A nanobody against quinol monooxygenase YgiN

An asparagine on a helix of the actinomycete quinol monooxygenase YgiN offered a polar foothold beside a largely hydrophobic patch, the site addressed by a 126-residue nanobody. All structures here were predicted, and every judgment of binding was computed from them rather than measured.

Target sequence: MTDGPSSEVLRVVATIPITAEGVAAAGAALAALAAASERDEEGCVGYEVFESTSAPGTFVTIEAWRSVDDMNAHMSTPHVAEAFGVLGPLLAGELGLHTLKPLA

Starting nanobody: EVQLVESGGGLVQPGGSLRLSCAASGRLFGFLSLAWYRQAPGKGRELVAGINIGLGTGYADSVKGRFTISRDNAKNTLYLQMNSLRPEDTAVYYCAASRKYSPDLLKLPPSEFDYWGQGTLVTVSS

The two are predicted to dock like this:
Amino acid sequence: MTDGPSSEVLRVVATIPITAEGVAAAGAALAALAAASERDEEGCVGYEVFESTSAPGTFVTIEAWRSVDDMNAHMSTPHVAEAFGVLGPLLAGELGLHTLKPLA
Amino acid sequence: EVQLVESGGGLVQPGGSLRLSCAASGRLFGFLSLAWYRQAPGKGRELVAGINIGLGTGYADSVKGRFTISRDNAKNTLYLQMNSLRPEDTAVYYCAASRKYSPDLLKLPPSEFDYWGQGTLVTVSS
Repeated sequence: MTDGPSSEVLRVVATIPITAEGVAAAGAALAALAAASERDEEGCVGYEVFESTSAPGTFVTIEAWRSVDDMNAHMSTPHVAEAFGVLGPLLAGELGLHTLKPLA
Repeated sequence: EVQLVESGGGLVQPGGSLRLSCAASGRLFGFLSLAWYRQAPGKGRELVAGINIGLGTGYADSVKGRFTISRDNAKNTLYLQMNSLRPEDTAVYYCAASRKYSPDLLKLPPSEFDYWGQGTLVTVSS
């Protein structure tokens, strides 16, 4: 048993409400964002994208980052800027961003 | 919990350049939408430039082509490069931050910005 401090991983959830006409473009942009994040960023532990079944057109990301610093660096990448360029005009409501503290 | 501190103000001649910096404390700087406001003596506070979390930028018409906003999330710092300065640019410049995303920060009123710096004075005069 050694020091494996994966408990310090930063977990993030985003909720991204998209207009009905934007769903296909938003899905493609988020899939590309997830792929680029996992491919190009050592600090990306995981990046999964979903569409809500209970709120169609709302996309959800479930993310894990090695550290807060790595998440901050992620926000400066070209692939994030590209994704926000597509998603911004397609938003149907407020974008939610949540950083998470484990409770168990 | 975010604290913002501006620097780089000073006296500069018309046509000159100046670079303002805004150092931020606190975690998750990359989640903040950021803006520069300015307030001339006897006037209201006005938006100069904004940069969102997706790096989209916007500029007031009076500064387009002369000012450039940028951010460095690794250093928790916001910048304003001011070129071709004019006497009407004289003001106290404020750094402001919001937890809200907008594709067009120029549409957000000052009430949507939760964190403000104390300001740095820029004087454009010969």

Numbering is sequential along each chain, not by antibody convention. Initially, the backbone of the binder's Gly30, in CDR1, hydrogen-bonded to that asparagine, Asn72, while Phe31 lay against target Val12, Met71, Met75, Leu97 and Thr99. Ile53 in CDR2 and Tyr101 in CDR3 both met target Phe84.

Mutating the binder's isoleucine 53 to tryptophan and proline 103 to leucine was a predicted loss for binding. Ile53 had rested on target Met75 and Phe84, and Pro103 on target Gly88. The larger replacements may have fitted poorly, but the variant could not be placed reliably.

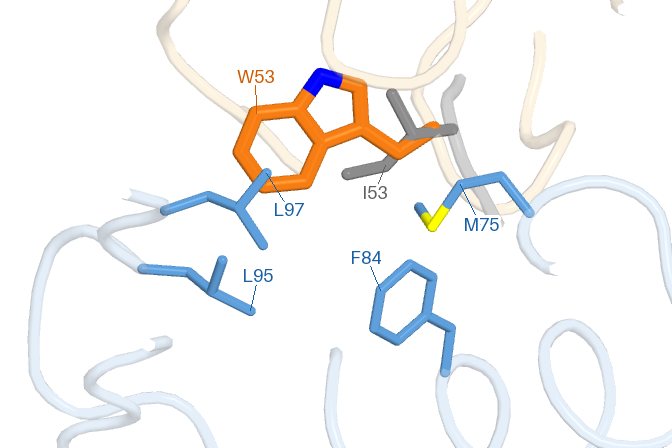
Isoleucine 53 (gray) to tryptophan (orange), with target Met75, Phe84, Leu95 and Leu97 in blue. Dashes in these pictures mark polar contacts in a single prediction; the text counts only contacts that most of the models share.

For leucine 28 to arginine with glycine 54 to leucine, the computed verdict was poorer binding. No dependable pose emerged. Leu28 had contacted target Val68 and Thr99, where a charge may be unwelcome, and Gly54 had grazed target Ala81 and Phe84.

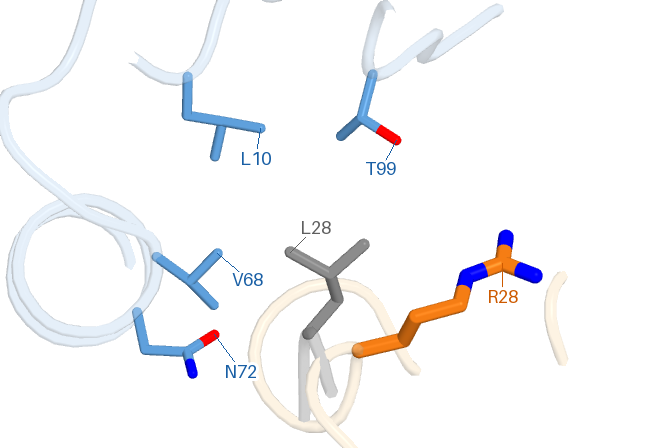
Leucine 28 to arginine, overlaid on the earlier pose, near target Val68 and Thr99.

With glycine 30 to leucine and tyrosine 101 to lysine, the modelled association seemed to deteriorate sharply. The pose was uncertain, but lysine would poorly replace a ring lying against target Phe84 and Leu91, and leucine might disturb the backbone bond to target Asn72.

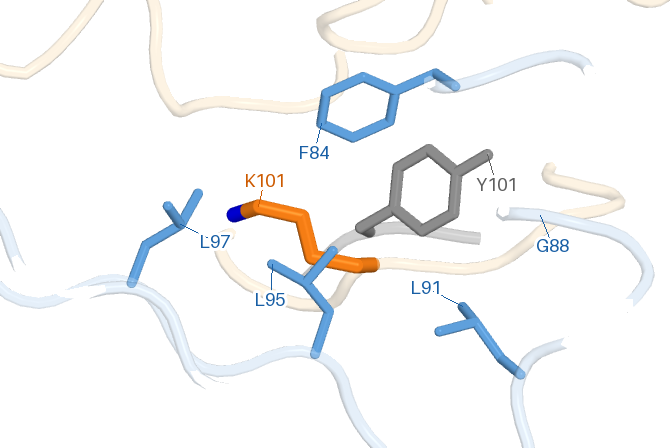
Tyrosine 101 to lysine, overlaid on the earlier pose, near target Phe84 and Leu91.

The variant with leucine 28 to glutamine and phenylalanine 29 to tyrosine was, as modelled, seemingly a stronger binder, and became the running best. The pose shifted. Whereas Phe29 had only brushed target Asn72, Tyr29 lay against Leu10, Val68, Met71, Asn72 and Thr99. Both new residues made backbone hydrogen bonds to Asn72, while Gly30 lost its own and Phe31 left target Val12 and Met71. The new contacts presumably outweighed these losses, though neither mutation was tested alone.

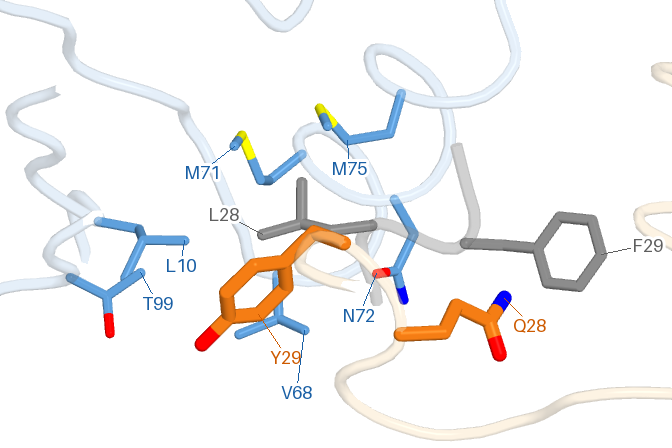
Phenylalanine 29 to tyrosine and leucine 28 to glutamine, the old binder overlaid on the new pose, near target Met71 and Asn72.

Tyrosine 29 to phenylalanine with leucine 55 to arginine rendered the binder far less potent in the prediction. No clear pose remained. The pair removed the hydroxyl from a well-embedded ring and put a charge where Leu55 had touched target Ala81.

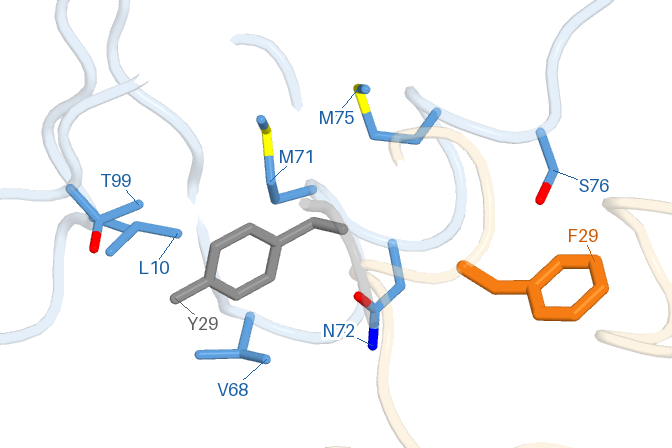
Tyrosine 29 to phenylalanine, overlaid on the earlier pose, near target Val68, Met71 and Asn72.

Glycine 26 to tyrosine with tyrosine 29 to leucine greatly reduced predicted affinity. In the running best, the Gly26 backbone also bonded to target Asn72. Losing glycine's flexibility and the ring at 29 may have unsettled CDR1, although the new arrangement was unresolved.

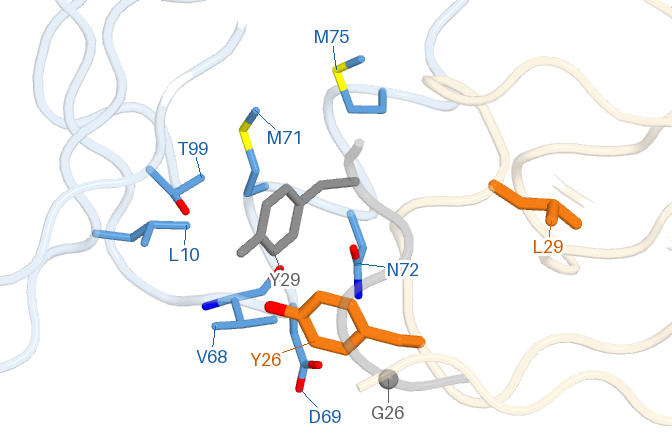
Tyrosine 29 to leucine and glycine 26 to tyrosine, overlaid on the earlier pose, near target Val68, Asp69 and Asn72.

Tyrosine 29 to phenylalanine with glycine 58 to serine was a large computed loss for binding. Gly58 had made no steady target contact and the variant had no trustworthy pose, so contacts did not explain why such modest changes cost so much.

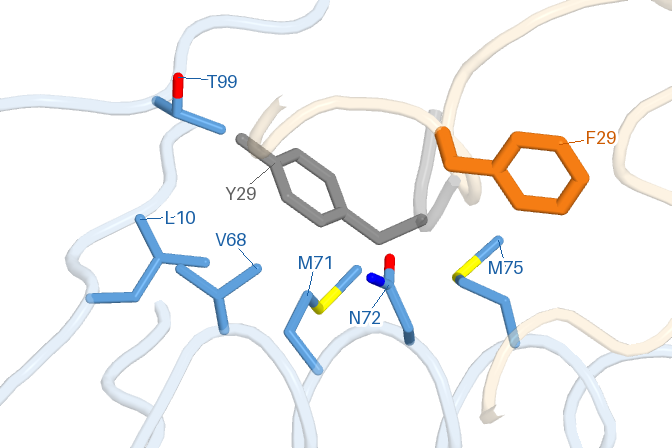
Tyrosine 29 to phenylalanine, near target Leu10, Met71 and Thr99.

The prediction for glutamine 28 to arginine with tyrosine 29 to phenylalanine came to much poorer binding. Both original residues had engaged target Asn72, and their replacements could not be located with confidence. Arginine at 28 had now accompanied a loss twice, though never alone.

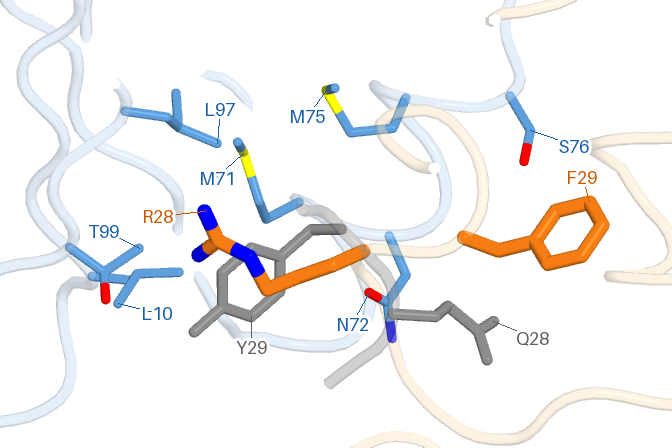
Tyrosine 29 to phenylalanine and glutamine 28 to arginine, overlaid on the earlier pose, near target Met71 and Asn72.

With glycine 26 to phenylalanine and leucine 32 to valine, the predicted association seemed to weaken greatly. Leu32 had only skimmed target Met75, Phe84 and Leu95. The pose was doubtful, but a ring at 26 may again have disturbed the backbone bond to target Asn72.

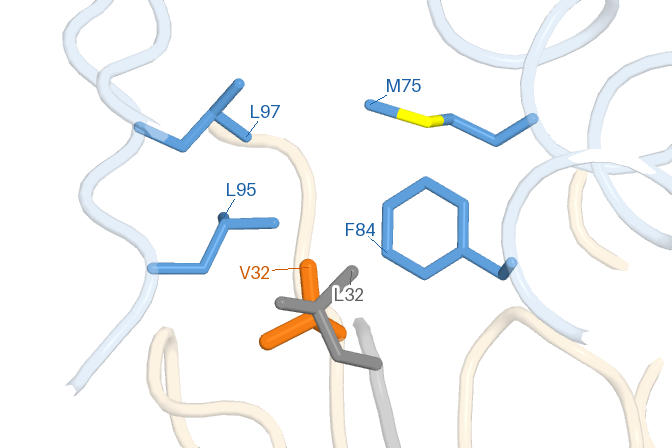
Leucine 32 to valine, near target Met75, Phe84 and Leu95.

Modelled with isoleucine 53 to methionine and lysine 100 to histidine, the nanobody was seemingly a weaker binder. Its placement was unclear. Mostly neutral histidine would hardly sustain the salt bridge from Lys100 to target Glu94, and flexible methionine might sit less firmly on target Met75 and Phe84.

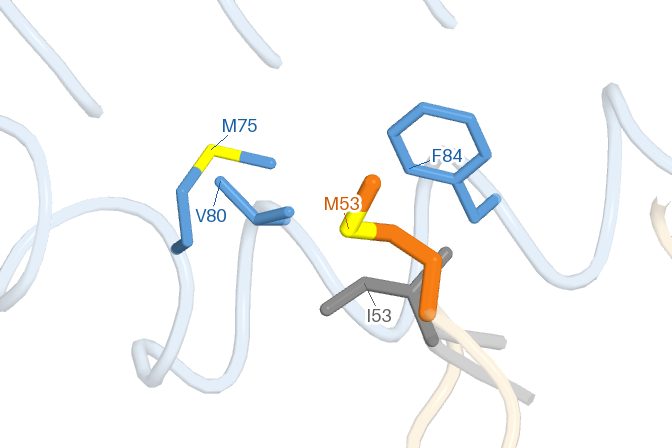
Isoleucine 53 to methionine, near target Met75, Val80 and Phe84.

Glutamine 28 to asparagine with glycine 30 to tyrosine left the binder with far lower expected potency. The pair shortened a residue lying against target Asn72 and added bulk where Gly30 had just reached target Leu97. Without a reliable pose, the cause stayed open.

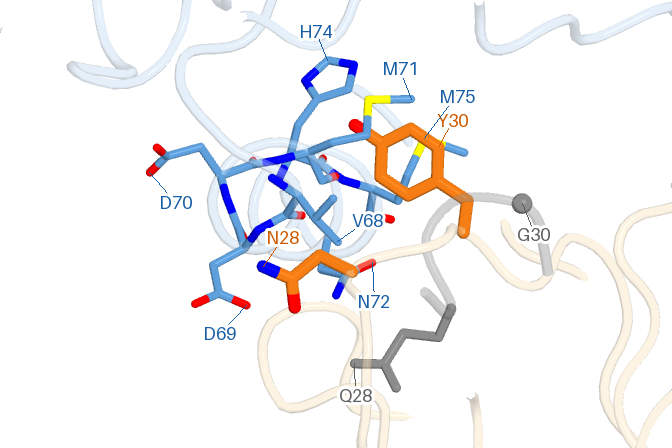
Glycine 30 to tyrosine and glutamine 28 to asparagine, overlaid on the earlier pose, near target Met71, Asn72 and Met75.

Glycine 30 to tyrosine with lysine 100 to histidine was computed to be an affinity-reducing change. Tyr30 reached target Met71, Leu97 and Thr99, but Tyr29 lost target Leu10, Val68 and Thr99, suggesting that the neighbouring rings competed for space. His100 made a hydrogen bond to target Glu94 in place of the salt bridge.

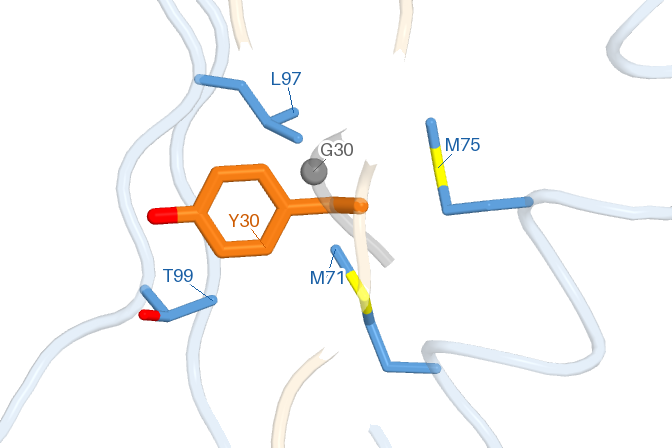
Glycine 30 to tyrosine, near target Met71, Leu97 and Thr99.

Arginine 27 to glutamine with tyrosine 29 to phenylalanine was a predicted gain for binding and became the running best. Gln27 kept the contact with target Val68, but the pose shifted. Phe29 retained only its backbone bond to target Asn72, Gly30 regained its own, and Gln28 moved onto target Met71 and Thr99, while Leu55 left target Ala81. Since the same mutation at 29 had earlier accompanied large losses, its effect probably depended on its partner mutation and the seating of the loop.

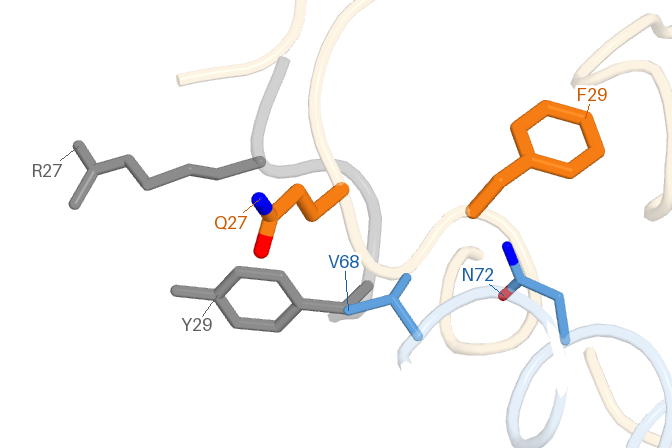
Tyrosine 29 to phenylalanine and arginine 27 to glutamine, the old binder overlaid on the new pose, near target Val68 and Asn72.

For phenylalanine 31 to methionine with lysine 100 to asparagine, the upshot was much poorer predicted binding. No convincing pose survived. The pair removed both the ring set against target Val12, Met71, Met75 and Thr99 and the charge paired with target Glu94, and either could have mattered.

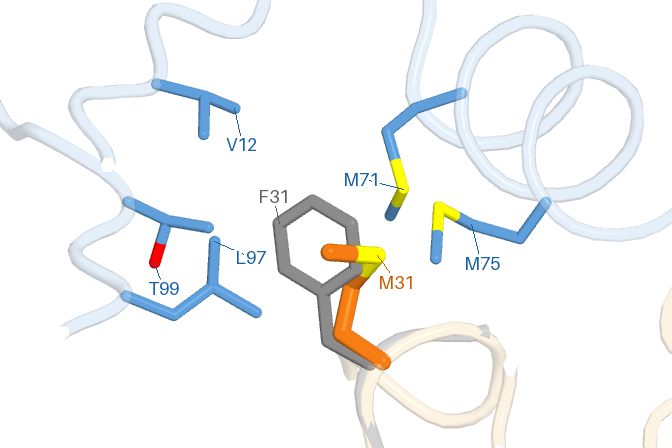
Phenylalanine 31 to methionine, overlaid on the earlier pose, near target Val12, Met71 and Met75.

With phenylalanine 29 to threonine and glycine 30 to glutamine, the computed association seemed to deteriorate severely. In a shifted pose, both positions lost their backbone bonds to target Asn72. Gln30 took over target Met71 and Thr99 from Gln28, which moved to target Val68, and Phe31 lost target Val12. The new contacts apparently could not repay the lost ones.

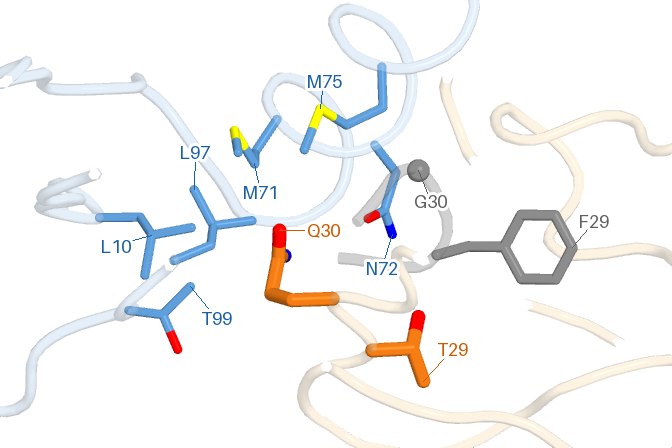
Glycine 30 to glutamine and phenylalanine 29 to threonine, the old binder overlaid on the new pose, near target Met71, Asn72 and Thr99.

The variant with glutamine 28 to isoleucine and isoleucine 53 to tyrosine appeared a stronger binder in the model and became the running best. Ile28 gave up a hydrogen bond to target Thr99 but stayed against it and Met71, and added Leu10. Tyr53 kept target Met75 and Phe84 and extended to Leu97. Broader hydrophobic coverage plausibly explained the gain, though the share of each mutation was unknown.

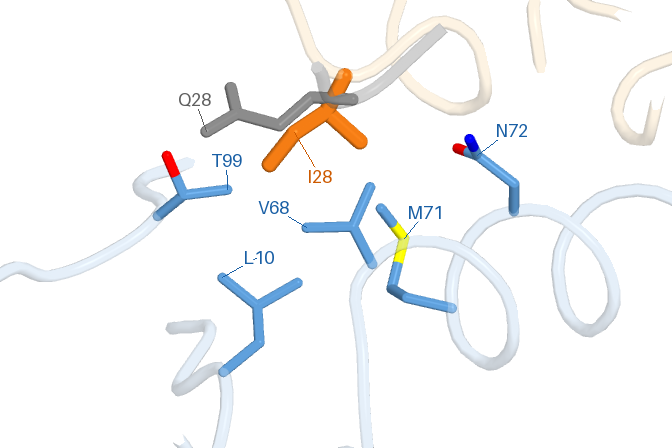
Glutamine 28 to isoleucine, near target Leu10, Met71 and Thr99.

Phenylalanine 31 to serine with tyrosine 53 to isoleucine was predicted to render the binder less potent. Phe31 had spanned target Val12, Met71, Met75, Leu97 and Thr99, whereas Ser31 scarcely reached Leu97, and Ile53 held only Met75 and Phe84. Ile28 gained target Val68 and the binder's Asn76 bonded to target Asn72, apparently too little to offset the uncovered hydrophobic surface.

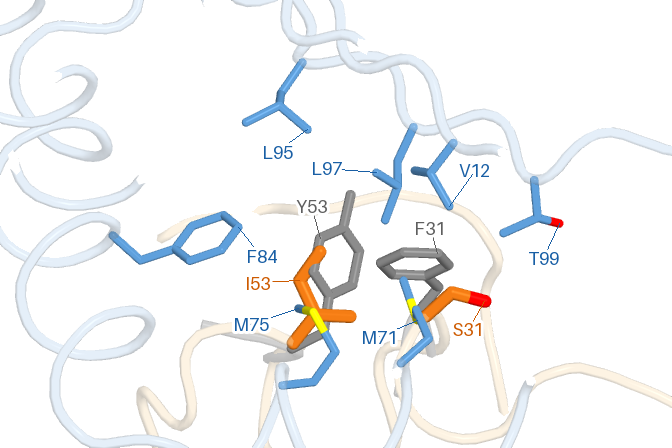
Tyrosine 53 to isoleucine and phenylalanine 31 to serine, near target Val12, Met75, Phe84 and Leu97.

The best design overall differed from the start by arginine 27 to glutamine, leucine 28 to isoleucine and isoleucine 53 to tyrosine. Its predicted binding was far better than the start's, with moderate confidence in the modelled interface.

Final nanobody: EVQLVESGGGLVQPGGSLRLSCAASGQIFGFLSLAWYRQAPGKGRELVAGINYGLGTGYADSVKGRFTISRDNAKNTLYLQMNSLRPEDTAVYYCAASRKYSPDLLKLPPSEFDYWGQGTLVTVSS

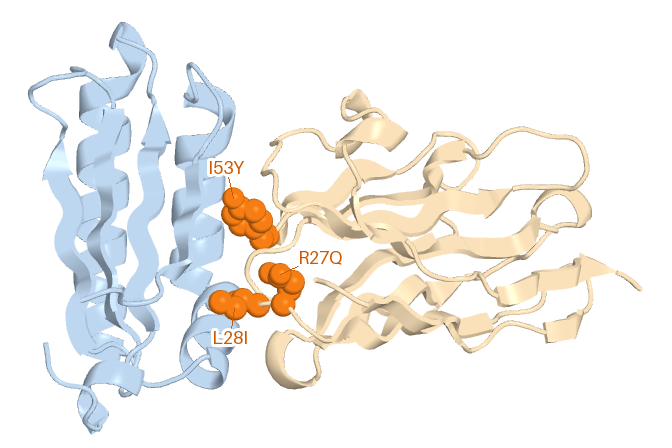
The whole final complex, with the target pale blue, the binder pale orange and side chains differing from the start as orange spheres.

For this target, the predictions favored hydrophobic coverage: isoleucine at binder position 28 against target Leu10, Met71 and Thr99, phenylalanine at 31 across Val12, both methionines and Leu97, and tyrosines at 53 and 101 around target Phe84. They favored glycine at 30, its backbone bonded to target Asn72, and lysine at 100 beside target Glu94, although the final model showed contact there without a salt bridge. Every running best kept an aromatic residue at 29. The changes to avoid, all judged from paired mutations, were bulk at 26 or 30, arginine at 28, replacement of Lys100 and loss of the rings at 31 or 101.